The target was a response regulator receiver domain-containing protein from Sphingobacteriaceae.

Target sequence: MDTLTKILVIGTNEKILATVLRLLNTNESWRATGVSNAEEALQKCREQHYQILLIGAGLTDTEEHDLSRRIKEIHTDIHVIPHYGGGSGLLFAEIYLALGTTNQAQ

Starting nanobody, numbered sequentially along its chain: QLQLQESGPGLVKPSETLSLTCTVSGGPLFTYNVYLGWIRQPPGKGLEWIGHISRSGKTYYNPSLENRVTISVDTSKNQFSLKLSSVTAADTAVYYCARMRLRRPGPLLKLEFYRGQGTLVTVSS

Nothing here was measured: the structures and the effects on binding all came from computation.

## Round 1: Leu111→Met

The first replacement was Leu111→Met in the binder's CDR3, where leucine rested against Glu94 and Leu97 on a target helix. Predicted affinity hardly moved, so the starting design remained the baseline, the best design so far. Methionine touched the same two residues, which suggested that another sizeable hydrophobic side chain could do the same job.

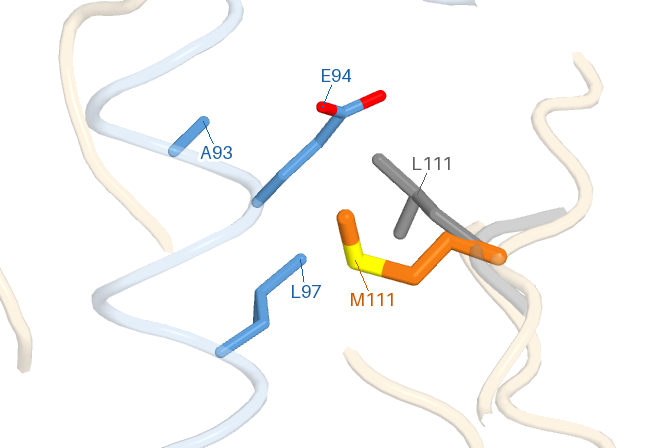
Leu111→Met is shown with the old side chain in gray, the new one in orange, and target Ala93, Glu94 and Leu97 in blue. These views use one predicted model apiece and draw its polar contacts as dashes; the text counts only contacts that most of the models share.

## Round 2: Ser54→Leu

Next came Ser54→Leu, at a CDR2 serine with no steady target contact. It was predicted to be harmful and was dropped. The complex could not be modelled with confidence, so no contacts explained the loss, although leucine may have been too bulky for the site.

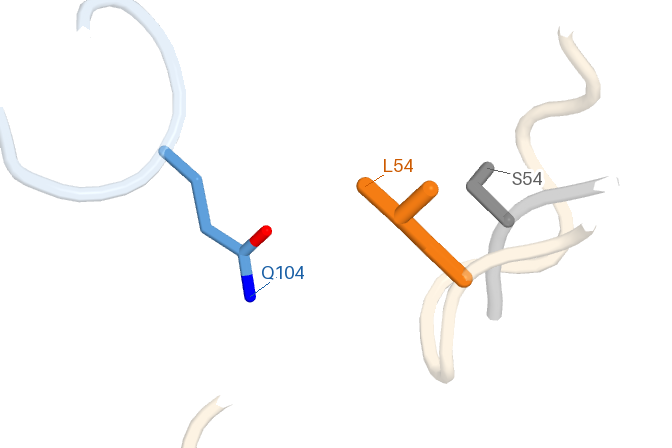
Ser54→Leu is shown with target Gln104.

## Round 3: Three tyrosines

This round combined Tyr32→Phe in CDR1 with Tyr60→Trp and Tyr61→Arg in CDR2. Binder Tyr60 lay against target Tyr96, which Tyr61 only grazed, while Tyr32 brushed target Ala105.

The set was predicted to be harmless but brought no gain, and the baseline stood. Trp60 still met target Tyr96, Phe32 brushed target Gln104, and Arg61 found no steady partner. Binder Leu47 and Trp49 lost contact with target Leu90. Keeping an aromatic ring at position 60 may have limited the disturbance.

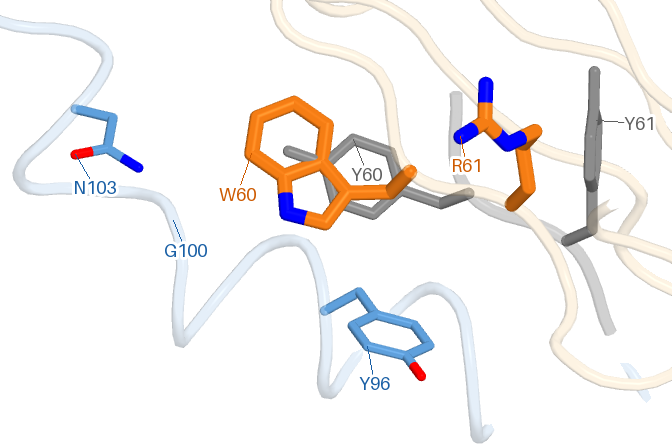
Tyr60→Trp and Tyr61→Arg appear with target Tyr96, Gly100 and Asn103.

## Round 4: Positions 35, 103 and 107

Tyr35→Ile in CDR1 came with Arg103→Lys and Pro107→Tyr in CDR3. Binder Tyr35 covered target Leu97, and Arg103 had no steady contact. Pro107 sat against target His65 and Ser68, with a backbone hydrogen bond to Lys72.

Predicted affinity decreased sharply, and the set was discarded. No reliable binding pose emerged. Taking the ring away from target Leu97 was one possible cause, but the three effects could not be separated.

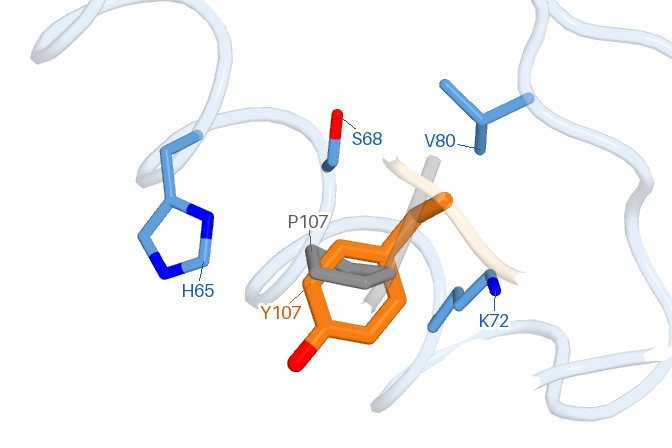
Pro107→Tyr is shown with target His65, Ser68, Lys72 and Val80.

## Round 5: Pro105→Ile

Pro105→Ile changed a CDR3 residue that had no steady hold on the target. Predicted affinity increased, and this design became the baseline.

Isoleucine made no steady contact either, but its neighbors shifted. Binder Leu108 gained target Glu64, Lys110 gained target Pro82, and Leu111 traded target Leu97 for Leu90. Meanwhile Pro107 lost its hydrogen bond to target Lys72, and Leu109 left target Ala98. Proline restricts the backbone, so removing it probably let the loop settle differently.

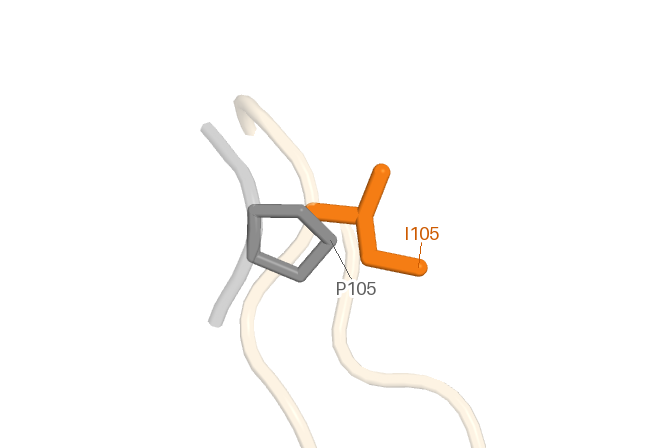
Pro105→Ile is shown with no target residue near enough to draw.

## Round 6: Pro107→Tyr

Pro107→Tyr then returned on its own, with the proline resting on target His65 and Ser68. It was predicted to be very helpful and was carried forward.

Tyrosine kept both partners and also reached target Arg69 and Lys72. Its broad ring could span neighboring turns of that helix, and aromatic rings pair well with long, positively charged side chains. The loss in round 4 therefore probably came from the other replacements, unless tyrosine needed Ile105 in place first.

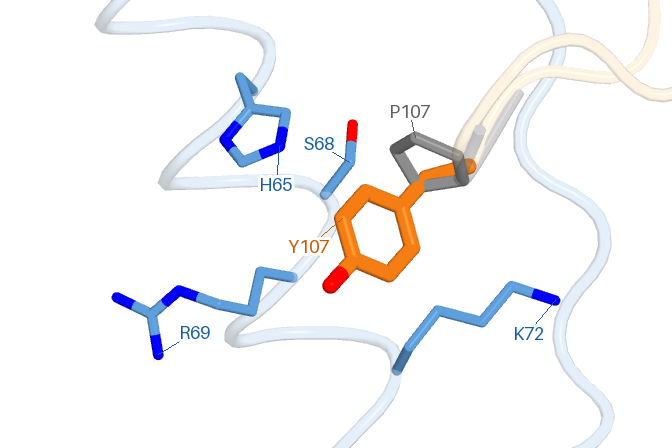
Pro107→Tyr appears beside target His65, Ser68, Arg69 and Lys72.

## Round 7: Positions 100, 101 and 107

Three CDR3 replacements followed: Met100→Lys, Arg101→Tyr and Tyr107→Asp. Met100 lightly touched target Ala93 and Leu97, Arg101 grazed that same leucine, and Tyr107 lay across target His65, Ser68, Arg69 and Lys72.

The result was a large decrease in predicted affinity, and none was kept. With no trustworthy pose, the cause stayed uncertain. Losing the ring at 107 and placing a charge near hydrophobic target Leu97 were both plausible costs.

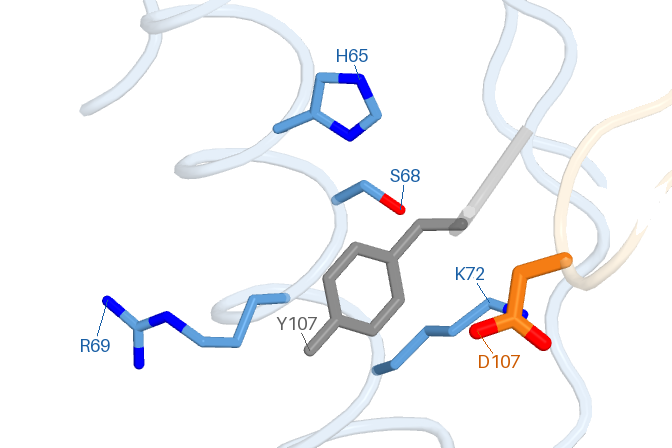
Tyr107→Asp is drawn with target His65, Ser68, Arg69 and Lys72.

## Round 8: Tyr60→Leu

Tyr60→Leu replaced the CDR2 ring that lay against target Tyr96. It was predicted to be very harmful, and the baseline kept its tyrosine.

Leucine still reached Tyr96, but the surrounding contacts changed. Binder Pro63 moved from target Phe92 to Tyr96, target Leu90 passed from binder Trp49 to Ile39, and target Ala98 passed from binder Leu102 to Leu109. In this design, the smaller side chain seemed to seat the nanobody less favorably.

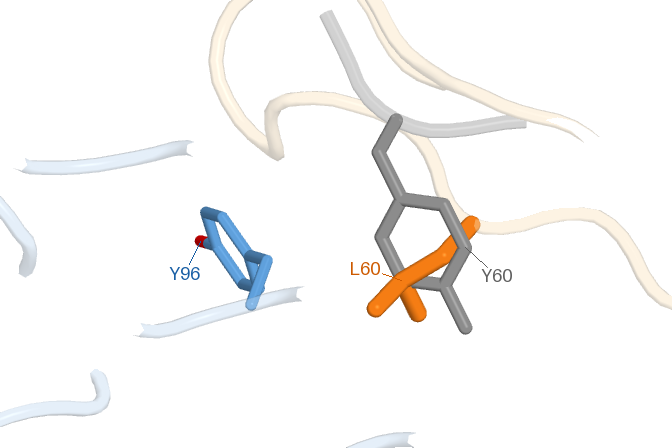
Tyr60→Leu is shown against target Tyr96.

## Round 9: Positions 32, 60 and 100

Tyr60→Leu was tried again, now with Tyr32→Ser and Met100→Leu. In the baseline, Tyr60 met target Tyr96, Tyr32 leaned on target Ala105, and Met100 skimmed target Ala93 and Leu97.

Predicted affinity decreased, though less steeply than with Leu60 alone, and the baseline held. Leu60 stayed on target Tyr96, Ser32 had no steady partner, and Leu100 settled onto target Leu97. That firmer hydrophobic contact may have offset some of the cost, but it was not tested alone.

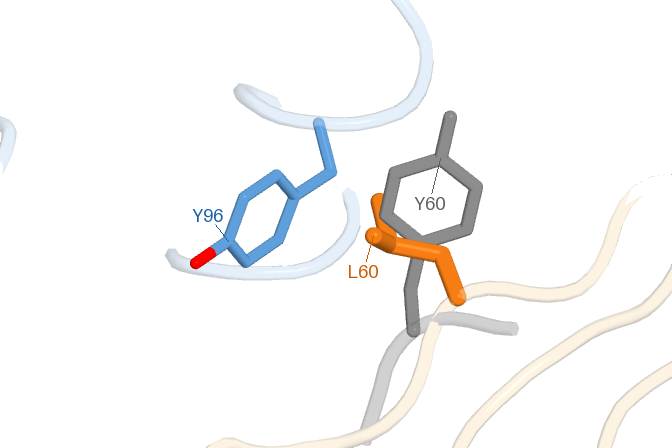
Tyr60→Leu appears with target Tyr96.

## Round 10: Positions 33, 35 and 108

Here Asn33→Asp and Tyr35→Leu in CDR1 joined Leu108→Asp in CDR3. Asn33 grazed target Ala105, Tyr35 covered target Leu97, and Leu108 nestled among target Glu64, Val80 and Pro82.

Together they were predicted to be severely harmful and were set aside. No dependable pose was found. Aspartate at 108 would probably suit neither the hydrophobic target residues nor the negative Glu64. As in round 4, losing binder Tyr35 could also have contributed.

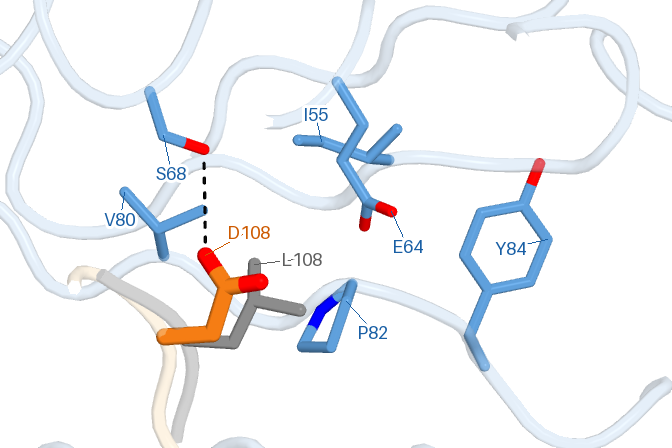
Leu108→Asp is shown among target Ile55, Glu64, Ser68, Val80, Pro82 and Tyr84.

## Round 11: Leu109→Ile

Leu109→Ile altered a CDR3 residue lying along a target strand, where it touched His79 and shared a backbone-to-backbone hydrogen bond with Val80. Predicted affinity decreased, so leucine stayed.

Isoleucine preserved both interactions and added target Ile81 and Ala98, so the contacts did not explain the result. Its branch close to the backbone may have strained the loop.

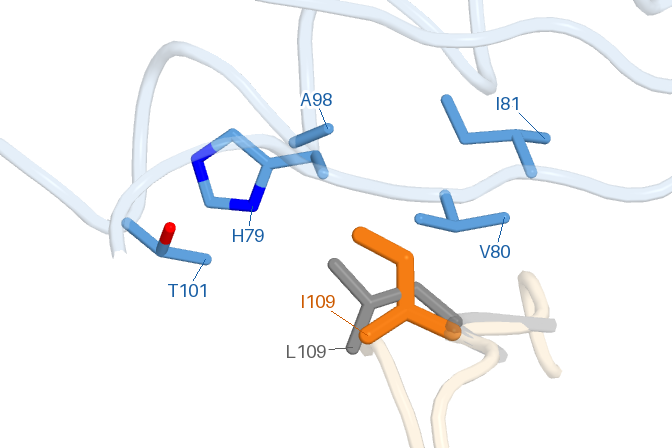
Leu109→Ile is drawn with target His79, Val80, Ile81, Ala98 and Thr101.

## Round 12: Positions 36, 60 and 100

This round joined Leu36→Pro in CDR1 to Tyr60→Leu and Met100→Leu. Leu36 had no steady target contact, Tyr60 rested on target Tyr96, and Met100 only skimmed target Ala93 and Leu97.

The combination was predicted to be helpful, and all three entered the baseline. Leu60 held target Tyr96, Leu100 pressed on target Leu97, and binder framework residue Glu48 gained target Gly89. Pro36 itself made no steady contact.

This design differed from that of round 9 only in having Pro36 and keeping Tyr32. Proline may have reshaped the binder to suit the two leucines, but no single replacement could take the credit.

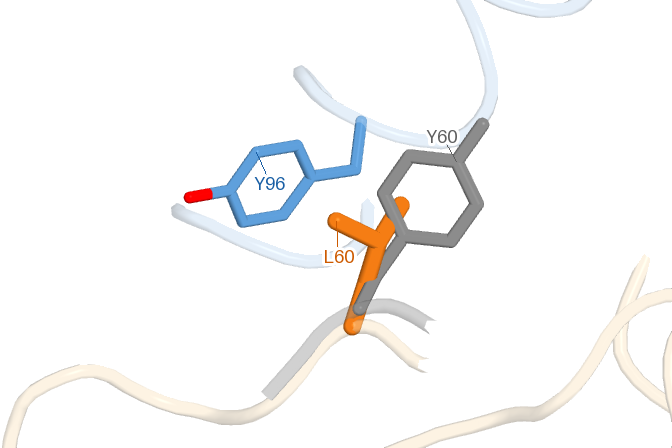
Tyr60→Leu is drawn beside target Tyr96.

## Round 13: Arg104→Asp

Arg104→Asp reversed the charge of a CDR3 arginine that sat near target Lys72, also positive. Predicted affinity decreased, and the replacement was dropped.

Aspartate found no steady partner. Binder Tyr107 gained a backbone hydrogen bond to target Ser68 but slipped off Arg69 and Lys72, and binder Leu100 left target Leu97. Any relief from repulsion was apparently outweighed by disturbed packing along the loop.

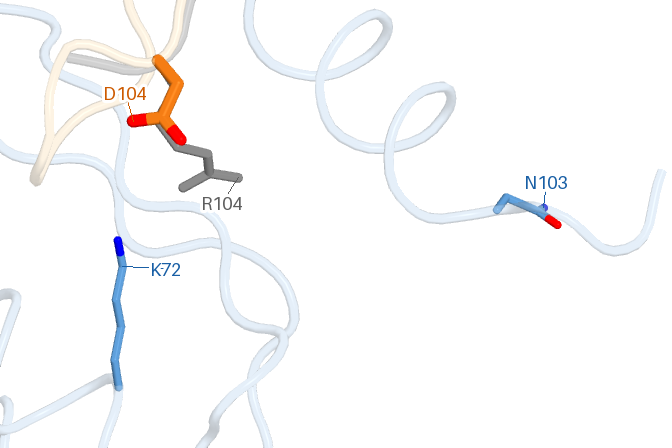
Arg104→Asp is shown with target Lys72 and Asn103.

## Round 14: Tyr107→Glu

Tyr107→Glu put a negative charge where the CDR3 ring lay across target His65, Ser68, Arg69 and Lys72. This was predicted to be harmful, and tyrosine remained.

Glutamate formed a salt bridge and a backbone hydrogen bond with target Lys72, but its packing was limited to Ser68. Covering this helix broadly seemed to be worth more than pairing with one of its charges.

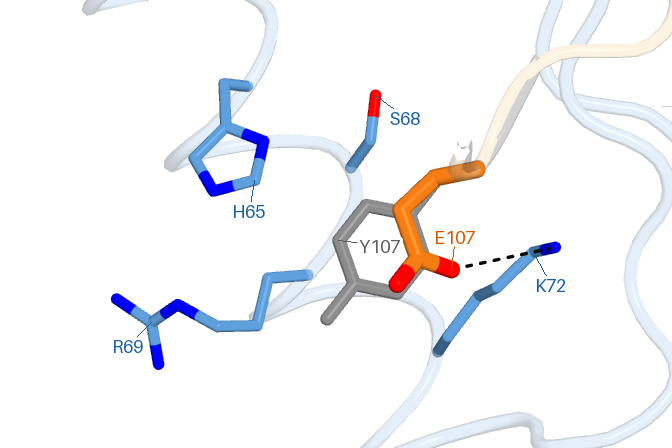
Tyr107→Glu appears with target His65, Ser68, Arg69 and Lys72.

## Round 15: Leu111→Gly

Leu111→Gly removed the CDR3 side chain that touched target Leu90 and Glu94. Predicted affinity decreased greatly, leaving the baseline unchanged.

Glycine only grazed Glu94. Binder Ile39 and Leu47 picked up target Leu90, and Leu102 reached target Glu94, while binder Glu48 and Leu100 lost their contacts. Unlike methionine in round 1, glycine probably left a gap and loosened the loop.

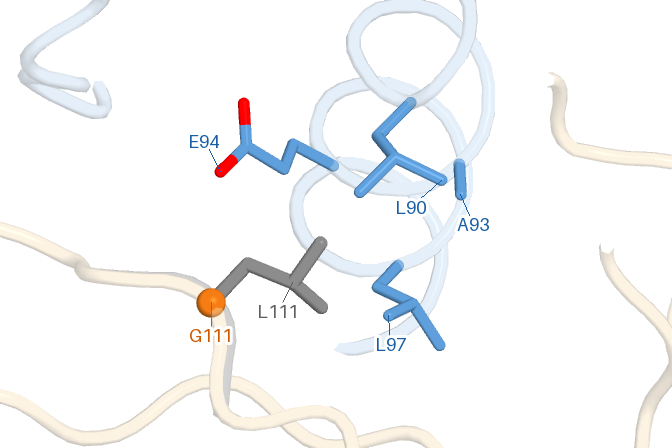
Leu111→Gly is shown with target Leu90, Ala93, Glu94 and Leu97.

## Round 16: Arg104→Pro

Arg104→Pro revisited the binder arginine near target Lys72. It was predicted to be harmless, with no advantage, so the baseline kept arginine.

Proline made no steady target contact. The positive charge thus seemed neither essential nor very costly, which suggested that the trouble in round 13 lay with aspartate itself.

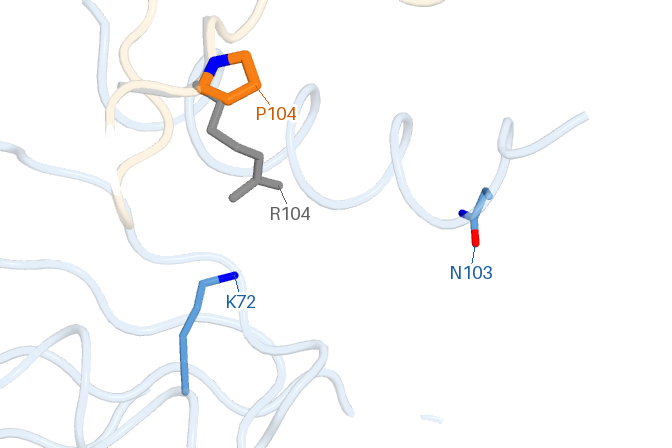
Arg104→Pro appears with target Lys72 and Asn103.

## Round 17: Asn33→Gly

In CDR1, Asn33→Gly replaced a residue that now lightly touched target Gly100 and Thr101. Predicted affinity stayed about level, and the baseline stood. Glycine made a backbone hydrogen bond to target Gln106, at the very end of the chain, where mobility may have limited its value.

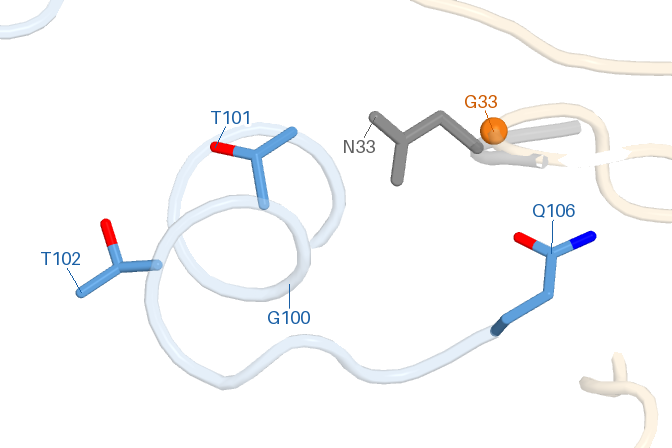
Asn33→Gly is drawn with target Gly100, Thr101, Thr102 and Gln106.

## Round 18: Positions 61, 107 and 113

Tyr61→Pro in CDR2 came with Tyr107→Phe and Phe113→Leu in CDR3. Tyr61 grazed target Tyr96, Tyr107 covered target His65, Ser68, Arg69 and Lys72, and Phe113 rested on target Leu90.

The trio was predicted to be harmful and was not kept. Phe107 retained all of tyrosine's partners, but Pro61 had no steady contact, Leu113 scarcely reached target Leu90, and binder Glu48 left target Gly89. Those losses pointed toward positions 61 and 113, although the missing hydroxyl at 107 could also have mattered.

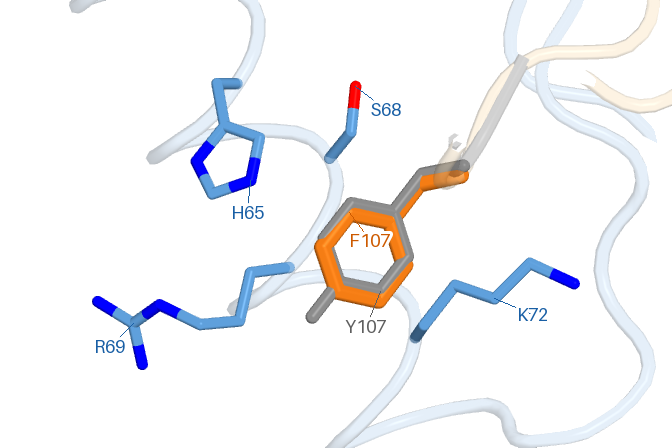
Tyr107→Phe is shown with target His65, Ser68, Arg69 and Lys72.

## What the predictions favored

The best design came from round 12, with predicted affinity far above that of the start. It carried Leu36→Pro, Tyr60→Leu, Met100→Leu, Pro105→Ile and Pro107→Tyr.

Final sequence: QLQLQESGPGLVKPSETLSLTCTVSGGPLFTYNVYPGWIRQPPGKGLEWIGHISRSGKTLYNPSLENRVTISVDTSKNQFSLKLSSVTAADTAVYYCARLRLRRIGYLLKLEFYRGQGTLVTVSS

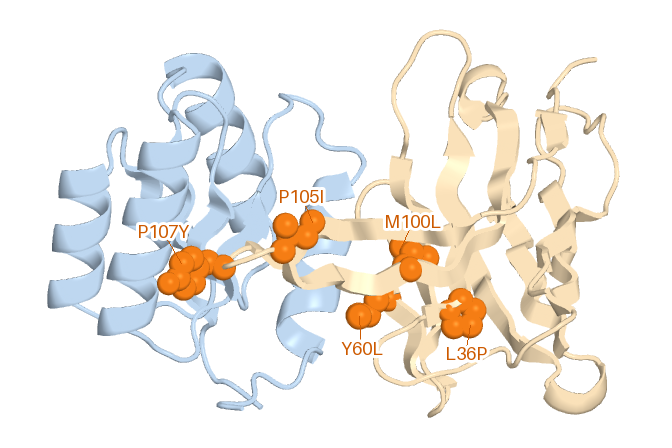
The final complex is shown with the target in pale blue, the binder in pale orange, and side chains that differ from the start as orange spheres.

So what did this target want? Most clearly, the predictions favored tyrosine at binder position 107, spread across target His65, Ser68, Arg69 and Lys72. Beside it, they favored keeping leucines at 108 and 109 along the target strand, with the backbone of 109 bonded to Val80.

The target helix bearing Leu90, Phe92, Tyr96 and Leu97 called for mostly hydrophobic cover. Binder Tyr35, His52, Leu100 and Leu102 surrounded target Leu97, while binder Leu111 and Phe113 covered target Leu90. Framework Trp49 and Pro63, never replaced, met target Phe92, and the Trp49 backbone bonded to target Gly89. Position 60 suited an aromatic ring, with leucine favored only alongside Pro36 and Leu100. Residues without target contacts mattered too, as Ile105 showed.

The predictions argued against acidic residues at binder positions 104 and 107, glycine at 111, leucine at 54 and isoleucine at 109. Less certainly, because these came only in combinations, they argued against charges at 100 or 108 and against giving up the rings at 35 and 113.